The target is 3-deoxy-D-manno-octulosonate 8-phosphate phosphatase from Fusobacteriia.

Target sequence: MKPNLKDIKIIILDVDGTMTDGKISYDNNNIETKSFNVKDGMAIAQAIKYGIKVAIITGRNSKIVENRGSELGILDIYQGVGNKIEILDRLLEKYNYEYKNVAYMGDDINDIPPMMRANYVGITADAVSDIEEFADFKSIYNGGYGAVREFIETILRANGIWSKIIESYRSKK

Starting minibinder: SLFDEFAQEYFEDPEELEAFRAAFREGSGGYDPADVDFEEMFFEDPDALFAGYRAFFGDDNEAWALFVQAFLQYLQ

The two are predicted to dock like this:
């Protein structure tokens, strides 16, 4: 079935390898660090501003991810997840949404189960080749380098939202 | 500012509103909520903006995210 981007009401993102470049970094004090892309952040904030939900489902557990989501206004942050379908179904029940309302972006094989259910599936440029068959959209950018921005922008453009965002900035001084 | 106007509507308890204003001012390094332009601050001094939020919400990330989401939608 051909995805209809105007049906999208929720955008679900993986973190490591999707919102980040996939590296796991610790300093000499064994303190984890993560780097996020500011252009991804802008797209996430704009989606939320215009009423599209954004959720994070990730297998790792990190306060850094929790803080990043909070500063962007992401309410639905699920970490330490082994079964991504369970969380996806929980989100659909919470918002009374259907799979046709779901856009999902990921980069690795653990994303396959939610990708098989989502209406619009995006992958990063550096996603593992095994998941390319599930993708409706492949970013020209690697994870952590704007892939999430490009994915969200595509959805917002299809909904006529992106032109409103651009116009709001054109009318600023 | 729309930021301070929103906070006034969001926090029902006047004590909580004043606690937010005080914490934000201290955490952001002196930004008065009444003078905050969110979009300008987000681009020019995002660390101060986020530190301001953090000073009030602390480890209550759910409350923090709810505030930010509601404010973004208020700006629509």
């Amino acid at each position: 079935m051909k995805p209809n981007l105007k049906d999208i009401k929720i955008i679900i993102l993986d973190v490591d390898g999707t919102m980040t470049d996939g590296k796991i970094s610790y300093d000499n004090n064994n303190i984890e660090t993560k780097s996020f892309n500011v252009k991804d952040g802008m797209a996430i904030a704009q989606a939320i501003k215009y009423g599209i939900k954004v959720a994070i489902i990730t297998g790792r557990n990190s306060k850094i991810v929790e803080n990043r989501g909070s500063e962007l206004g992401i309410l639905d942050i699920y970490q330490g997840v082994g079964n991504k379908i369970e969380i996806l179904d929980r989100l659909l029940e919470k918002y009374n949404y259907e799979y046709k309302n779901v856009a999902y972006m990921g980069d690795d094989i653990n994303d396959i189960p939610p990708m098989m259910r989502a209406n619009y599936v995006g992958i990063t440029a550096d996603a593992v080749s095994d998941i390319e068959e599930f993708a409706d959209f492949k970013s020209i950018y690697n994870g952590g380098y704007g892939a999430v921005r490009e994915f969200i922008e595509t959805i917002l453009r299809a909904n006529g939202i992106w032109s409103k965002i651009i116009e709001s900035y054109r009318s600023k001084k | 500012s729309l930021f301070d106007e929103f906070a006034q509507e969001y926090f029902e308890d006047p004590e909580e509103l004043e606690a937010f204003r005080a914490a934000f001012r201290e955490g952001s390094g002196g930004y008065d909520p009444a003078d905050v332009d969110f979009e300008e601050m987000f681009f020019e001094d995002p660390d101060a903006l986020f530190a301001g939020y953090r000073a009030f919400f602390g480890d209550d990330n759910e409350a923090w995210a709810l505030f930010v989401q509601a404010f973004l939608q208020y700006l629509q």

All structures and outcomes here were computed, and none was measured in an experiment.

## Candidate 1: L66, V68, Q69

The first mutations were L66→N, V68→E and Q69→L, in the binder's fifth helix. L66 had touched target L75, and V68 target G73. Q69 had contacted target I48 and L75 and hydrogen-bonded to the G73 backbone.

Predicted binding was much weaker, with no reliable pose. Polar groups may have suited this largely nonpolar patch poorly.

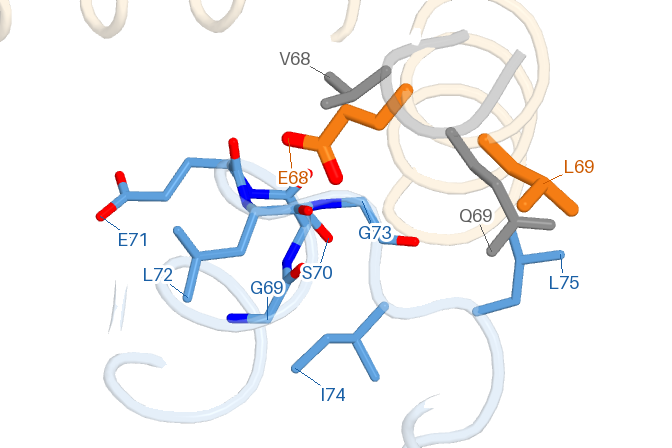
Binder Q69→L and V68→E, overlaid on the earlier pose near target G73 and L75, with old side chains gray, new ones orange and target residues blue. Each close-up shows one of several predicted models, with close polar atoms joined by dashes; a bond that most other predictions lack is treated as absent in the text.

## Candidate 2: F50, A65, L72

Next came F50→A, A65→F and L72→M. F50 had rested against target E71, A65 against target S70 and L75, and L72 against target A45, I48 and K49.

The model found this candidate far less likely to bind and could not place it confidently. Crowding at position 65 was one possible cause.

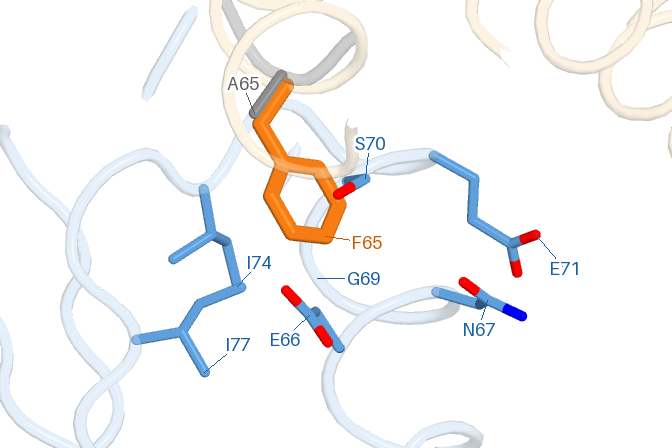
Binder A65→F, overlaid on the earlier pose near target S70 and I74.

## Candidate 3: E39

E39→V replaced a third-helix glutamate that formed salt bridges with target K49 and K172.

Predicted binding weakened, and the pose became uncertain. Valine cannot pair with lysines, so the lost charge probably mattered.

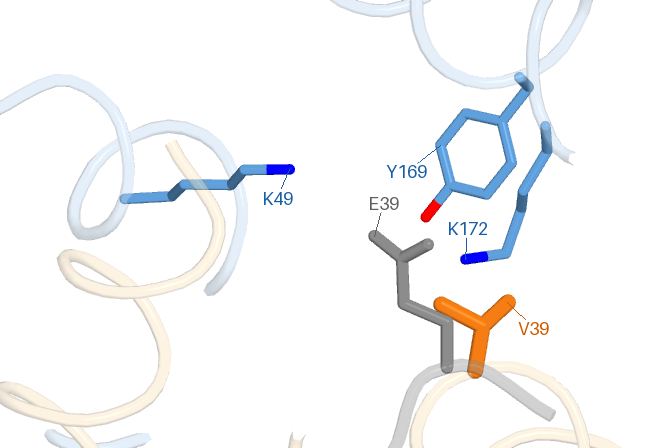
Binder E39→V with target K49, Y169 and K172.

## Candidate 4: D59

D59→N neutralized a loop residue that only grazed target K63.

Predicted binding was essentially unchanged. Asparagine made the same marginal contact, and the starting design was kept.

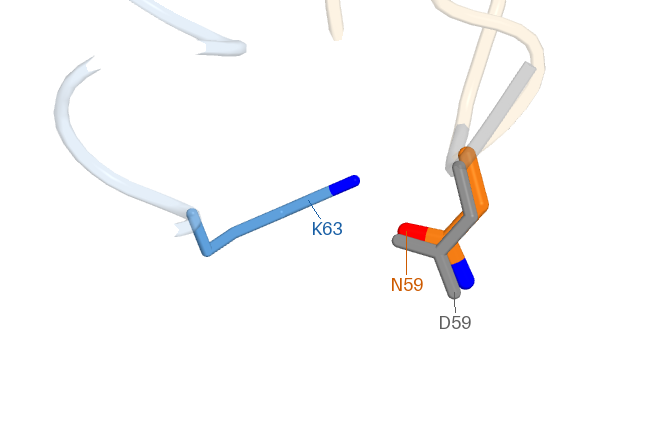
Binder D59→N beside target K63.

## Candidate 5: A65

A65→V enlarged the alanine facing target S70 and L75.

This alone made binding much less likely in the model, and no dependable pose emerged. The helix probably lay too close to the target for a branched side chain, which also favors helices less than alanine does.

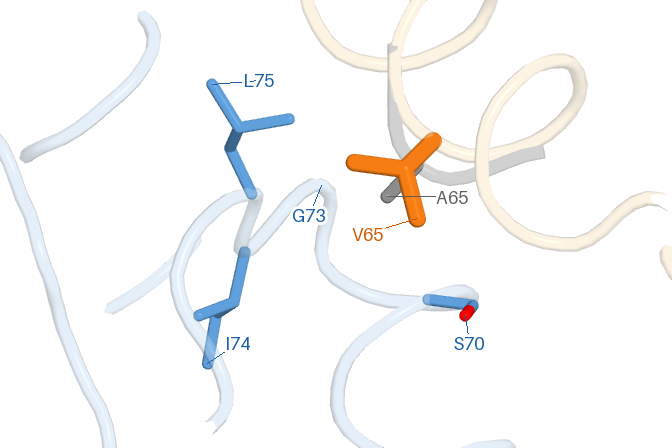
Binder A65→V with target S70, G73 and L75.

## Candidate 6: F43, F50, E62

This candidate combined F43→Y, F50→R and E62→K. F43 had touched target M42 and Y169, F50 had met target E71, and E62 had just brushed target L75.

Predicted binding was stronger, making this the working design. Y43 retained only the M42 contact, K62 stayed peripheral, and R50 formed a salt bridge with target E71. That pairing may have helped, though it was not tested alone.

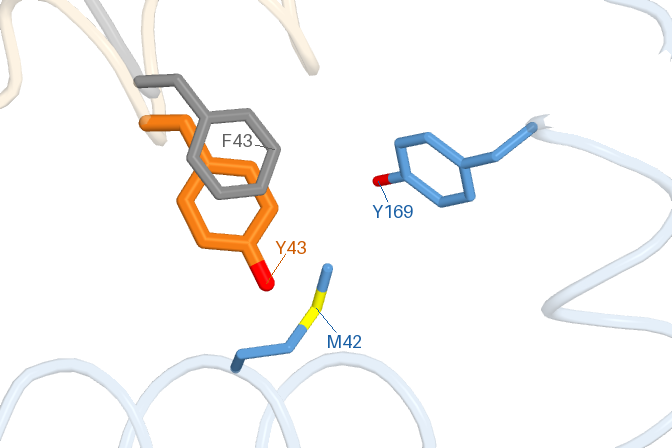
Binder F43→Y with target M42 and Y169.

## Candidate 7: W64, V68

W64→K and V68→N changed the tryptophan lying across target N67, S70 and E71, and the valine over target G73.

The result was far less likely to bind, by the model, and had no convincing pose. Losing a broad ring and a compact nonpolar group probably cost packing.

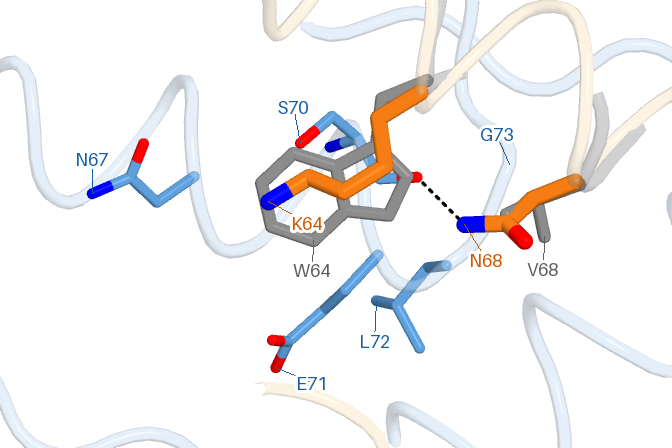
Binder W64→K and V68→N near target N67, S70, E71 and G73.

## Candidate 8: Y43, R54, V68

Here the mutations were Y43→L, R54→Y and V68→L. Y43 had contacted target M42, R54 had hydrogen-bonded to target N67, and V68 had covered target G73.

Predicted binding fell sharply, leaving the placement unresolved. Leucine may have been too long for position 68, but the other mutations could also have contributed.

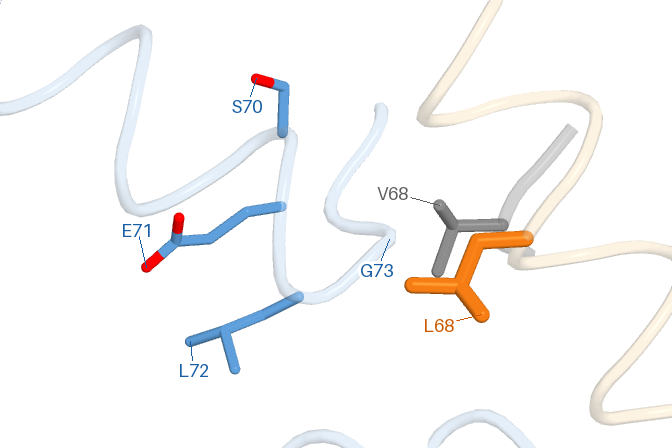
Binder V68→L near target L72 and G73.

## Candidate 9: F42, N61

F42→L was paired with N61→H. F42 had touched target A45 and L72, while N61 had contacted target E66 and hydrogen-bonded to target K63, N67 and S70.

The model rated this candidate more likely to bind, and it became the working design. L42 kept the contact with target L72. H61 lay against target E66, keeping the N67 bond and a backbone hydrogen bond with S70. Binder E39 gained hydrogen bonds to target Q46 and Y169, and binder Y43 reached target V38, suggesting that the third helix had settled more snugly.

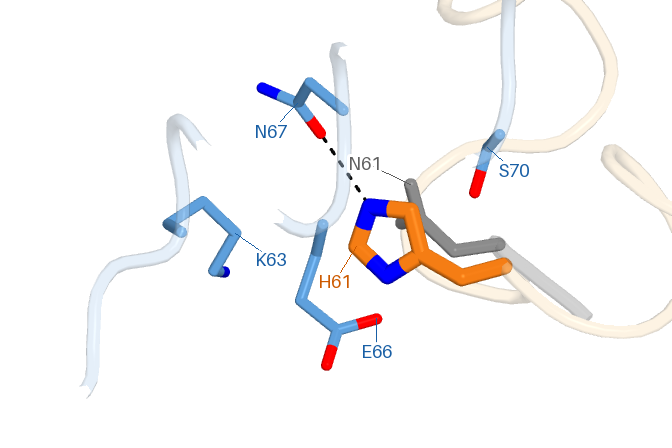
Binder N61→H with target K63, E66, N67 and S70.

## Candidate 10: W64, A65, Q69

W64→L, A65→Q and Q69→V all fell in the fifth helix. W64 had spanned target N67, S70 and E71, A65 had met target S70 and L75, and Q69 target I48 and L75.

Predicted binding was much weaker. L64 reached only target S70, while V69 touched target G73 and L75. Q65 added hydrogen bonds to target E66 and S70, but binder H61 lost its backbone bond and binder D59 a salt bridge with target K63. The new bonds apparently could not offset the disturbed fit.

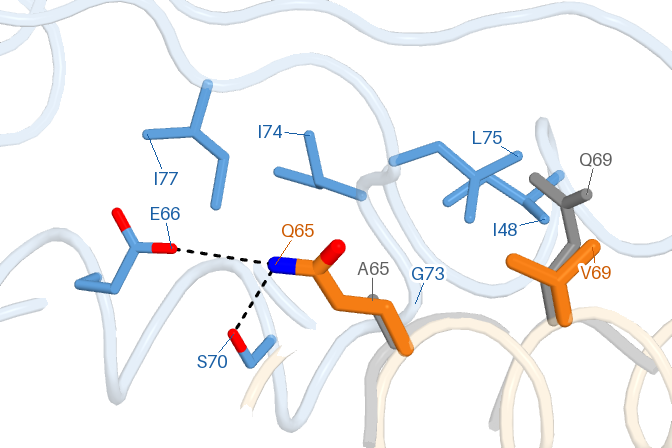
Binder A65→Q and Q69→V near target I48, E66, S70 and L75.

## Candidate 11: Y53, H61, L72

The next set was Y53→F, H61→Q and L72→M. Y53 had leaned on target E71, H61 had engaged target E66, N67 and S70, and L72 had touched target A45, I48 and K49.

Binding became far less likely in the model. F53 made no lasting contact, Q61 preserved histidine's partners, and M72 lost target I48. Methionine may have filled that site less well than branched leucine.

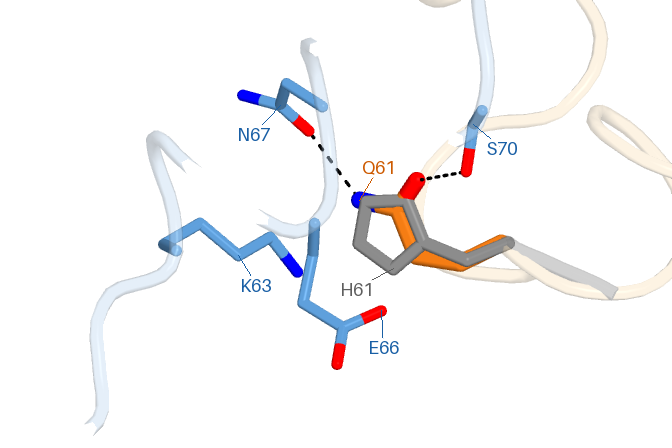
Binder H61→Q with target K63, E66, N67 and S70.

## Candidate 12: P46, W64, L72

P46→Q, W64→N and L72→E followed. P46 had skimmed target V38, R68 and E71. W64 had covered target N67, S70 and E71, and L72 target A45, I48 and K49.

Predicted binding dropped steeply, without a trustworthy pose. Two large hydrophobic side chains had turned polar, probably stripping away important packing.

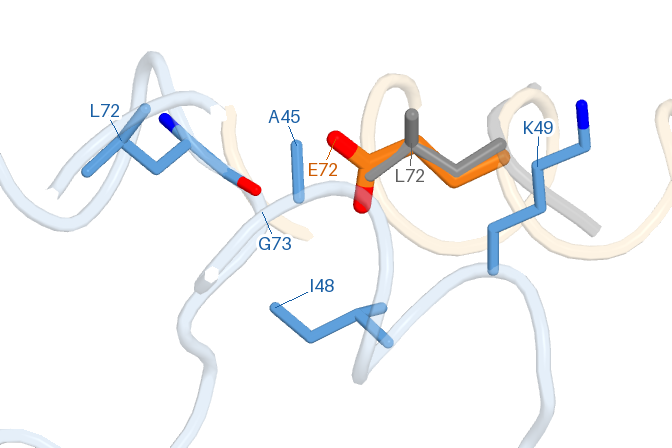
Binder L72→E near target A45, I48 and K49.

## Candidate 13: F38, L42, R54

This candidate carried F38→T, L42→Y and R54→N. F38 had lightly touched target E71, L42 had met target L72, and R54 had hydrogen-bonded to target N67.

Predicted binding stayed about level, so the working design stood. Y42 contacted target V38, G41, M42 and L72, with hydrogen bonds to R68 and the V38 and M42 backbones. T38 and N54 had no steady partners, and binder E39 lost target Q46. Gains and losses may have cancelled.

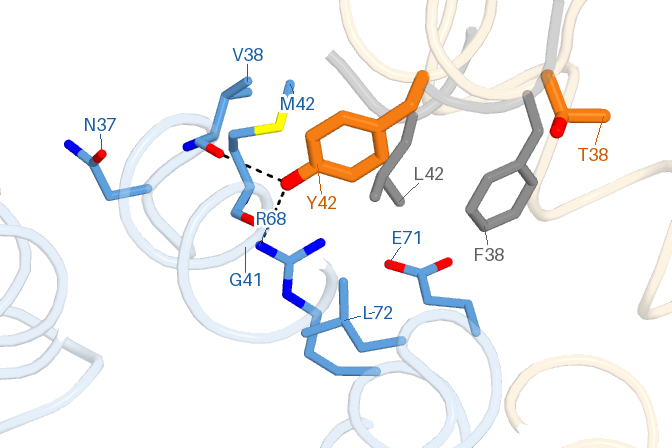
Binder L42→Y and F38→T near target V38, M42, R68, E71 and L72.

## Candidate 14: Y43, R50, Q69

Y43→L, R50→E and Q69→A came together. Y43 had touched target V38, K39 and M42, R50 target N67 and E71, and Q69 target I48 and L75.

Predicted binding strengthened, and all three were carried forward. L43 kept target V38 and M42, while E50 hydrogen-bonded to target N67 and, through a backbone bond, to E71, despite the nearby like charge. A69 sat against target G73 and L75, and binder Q73 gained a hydrogen bond to the target I48 backbone. Alanine may have let the helix nestle closer, though no single mutation could be credited.

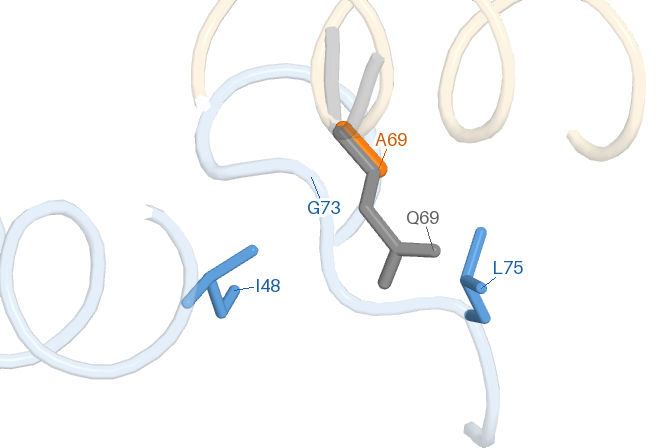
Binder Q69→A with target I48, G73 and L75.

## Candidate 15: Y53

Y53→F removed the hydroxyl from the fourth-helix ring resting on target E71.

By the model, this candidate was more likely to bind, and the mutation was kept. F53 hardly reached target E71, and binder E50 lost its backbone bond there, so the contacts did not explain the gain. The result did suggest that candidate 11 had suffered from its other mutations.

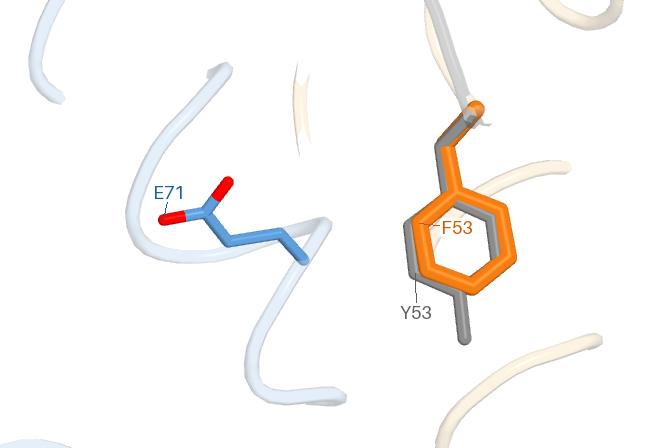
Binder Y53→F beside target E71.

## What the predictions favor

Candidate 15 was the best overall, with a confidently modelled interface and much stronger predicted binding than the start. It carried F42→L, F43→L, F50→E, Y53→F, N61→H, E62→K and Q69→A.

Final sequence: SLFDEFAQEYFEDPEELEAFRAAFREGSGGYDPADVDFEEMLLEDPDALEAGFRAFFGDDHKAWALFVAAFLQYLQ

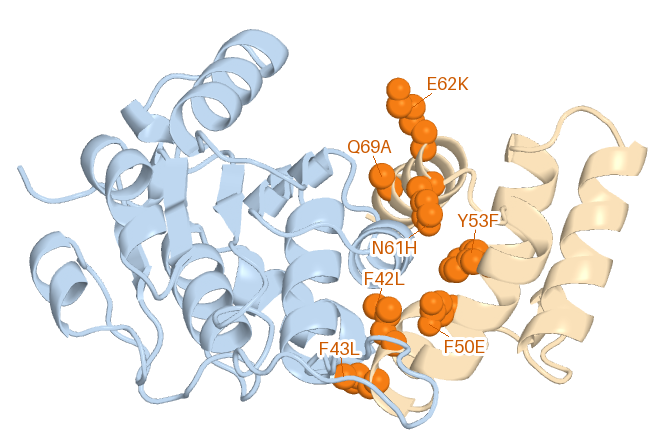
The final complex, with the target pale blue, the binder pale orange and mutated side chains as orange spheres.

The predictions favor a close-fitting fifth helix. On the binder, that means broad W64 across target N67, S70 and E71, small A65 against target S70, compact V68 and A69 over target G73, and hydrophobic L72 against target A45, I48 and K49.

Around this core, they favor acidic E39 near target K49, nonpolar L43 on target V38 and M42, and hydrogen-bonding H61 at target N67 and S70. Binder position 50 accepted either charge, and position 53 did better without its hydroxyl.

The clearest things to avoid are losing the acid at binder position 39 and adding bulk at 65. Every replacement of binder W64, V68 or L72 also accompanied much weaker predicted binding, though always alongside other mutations.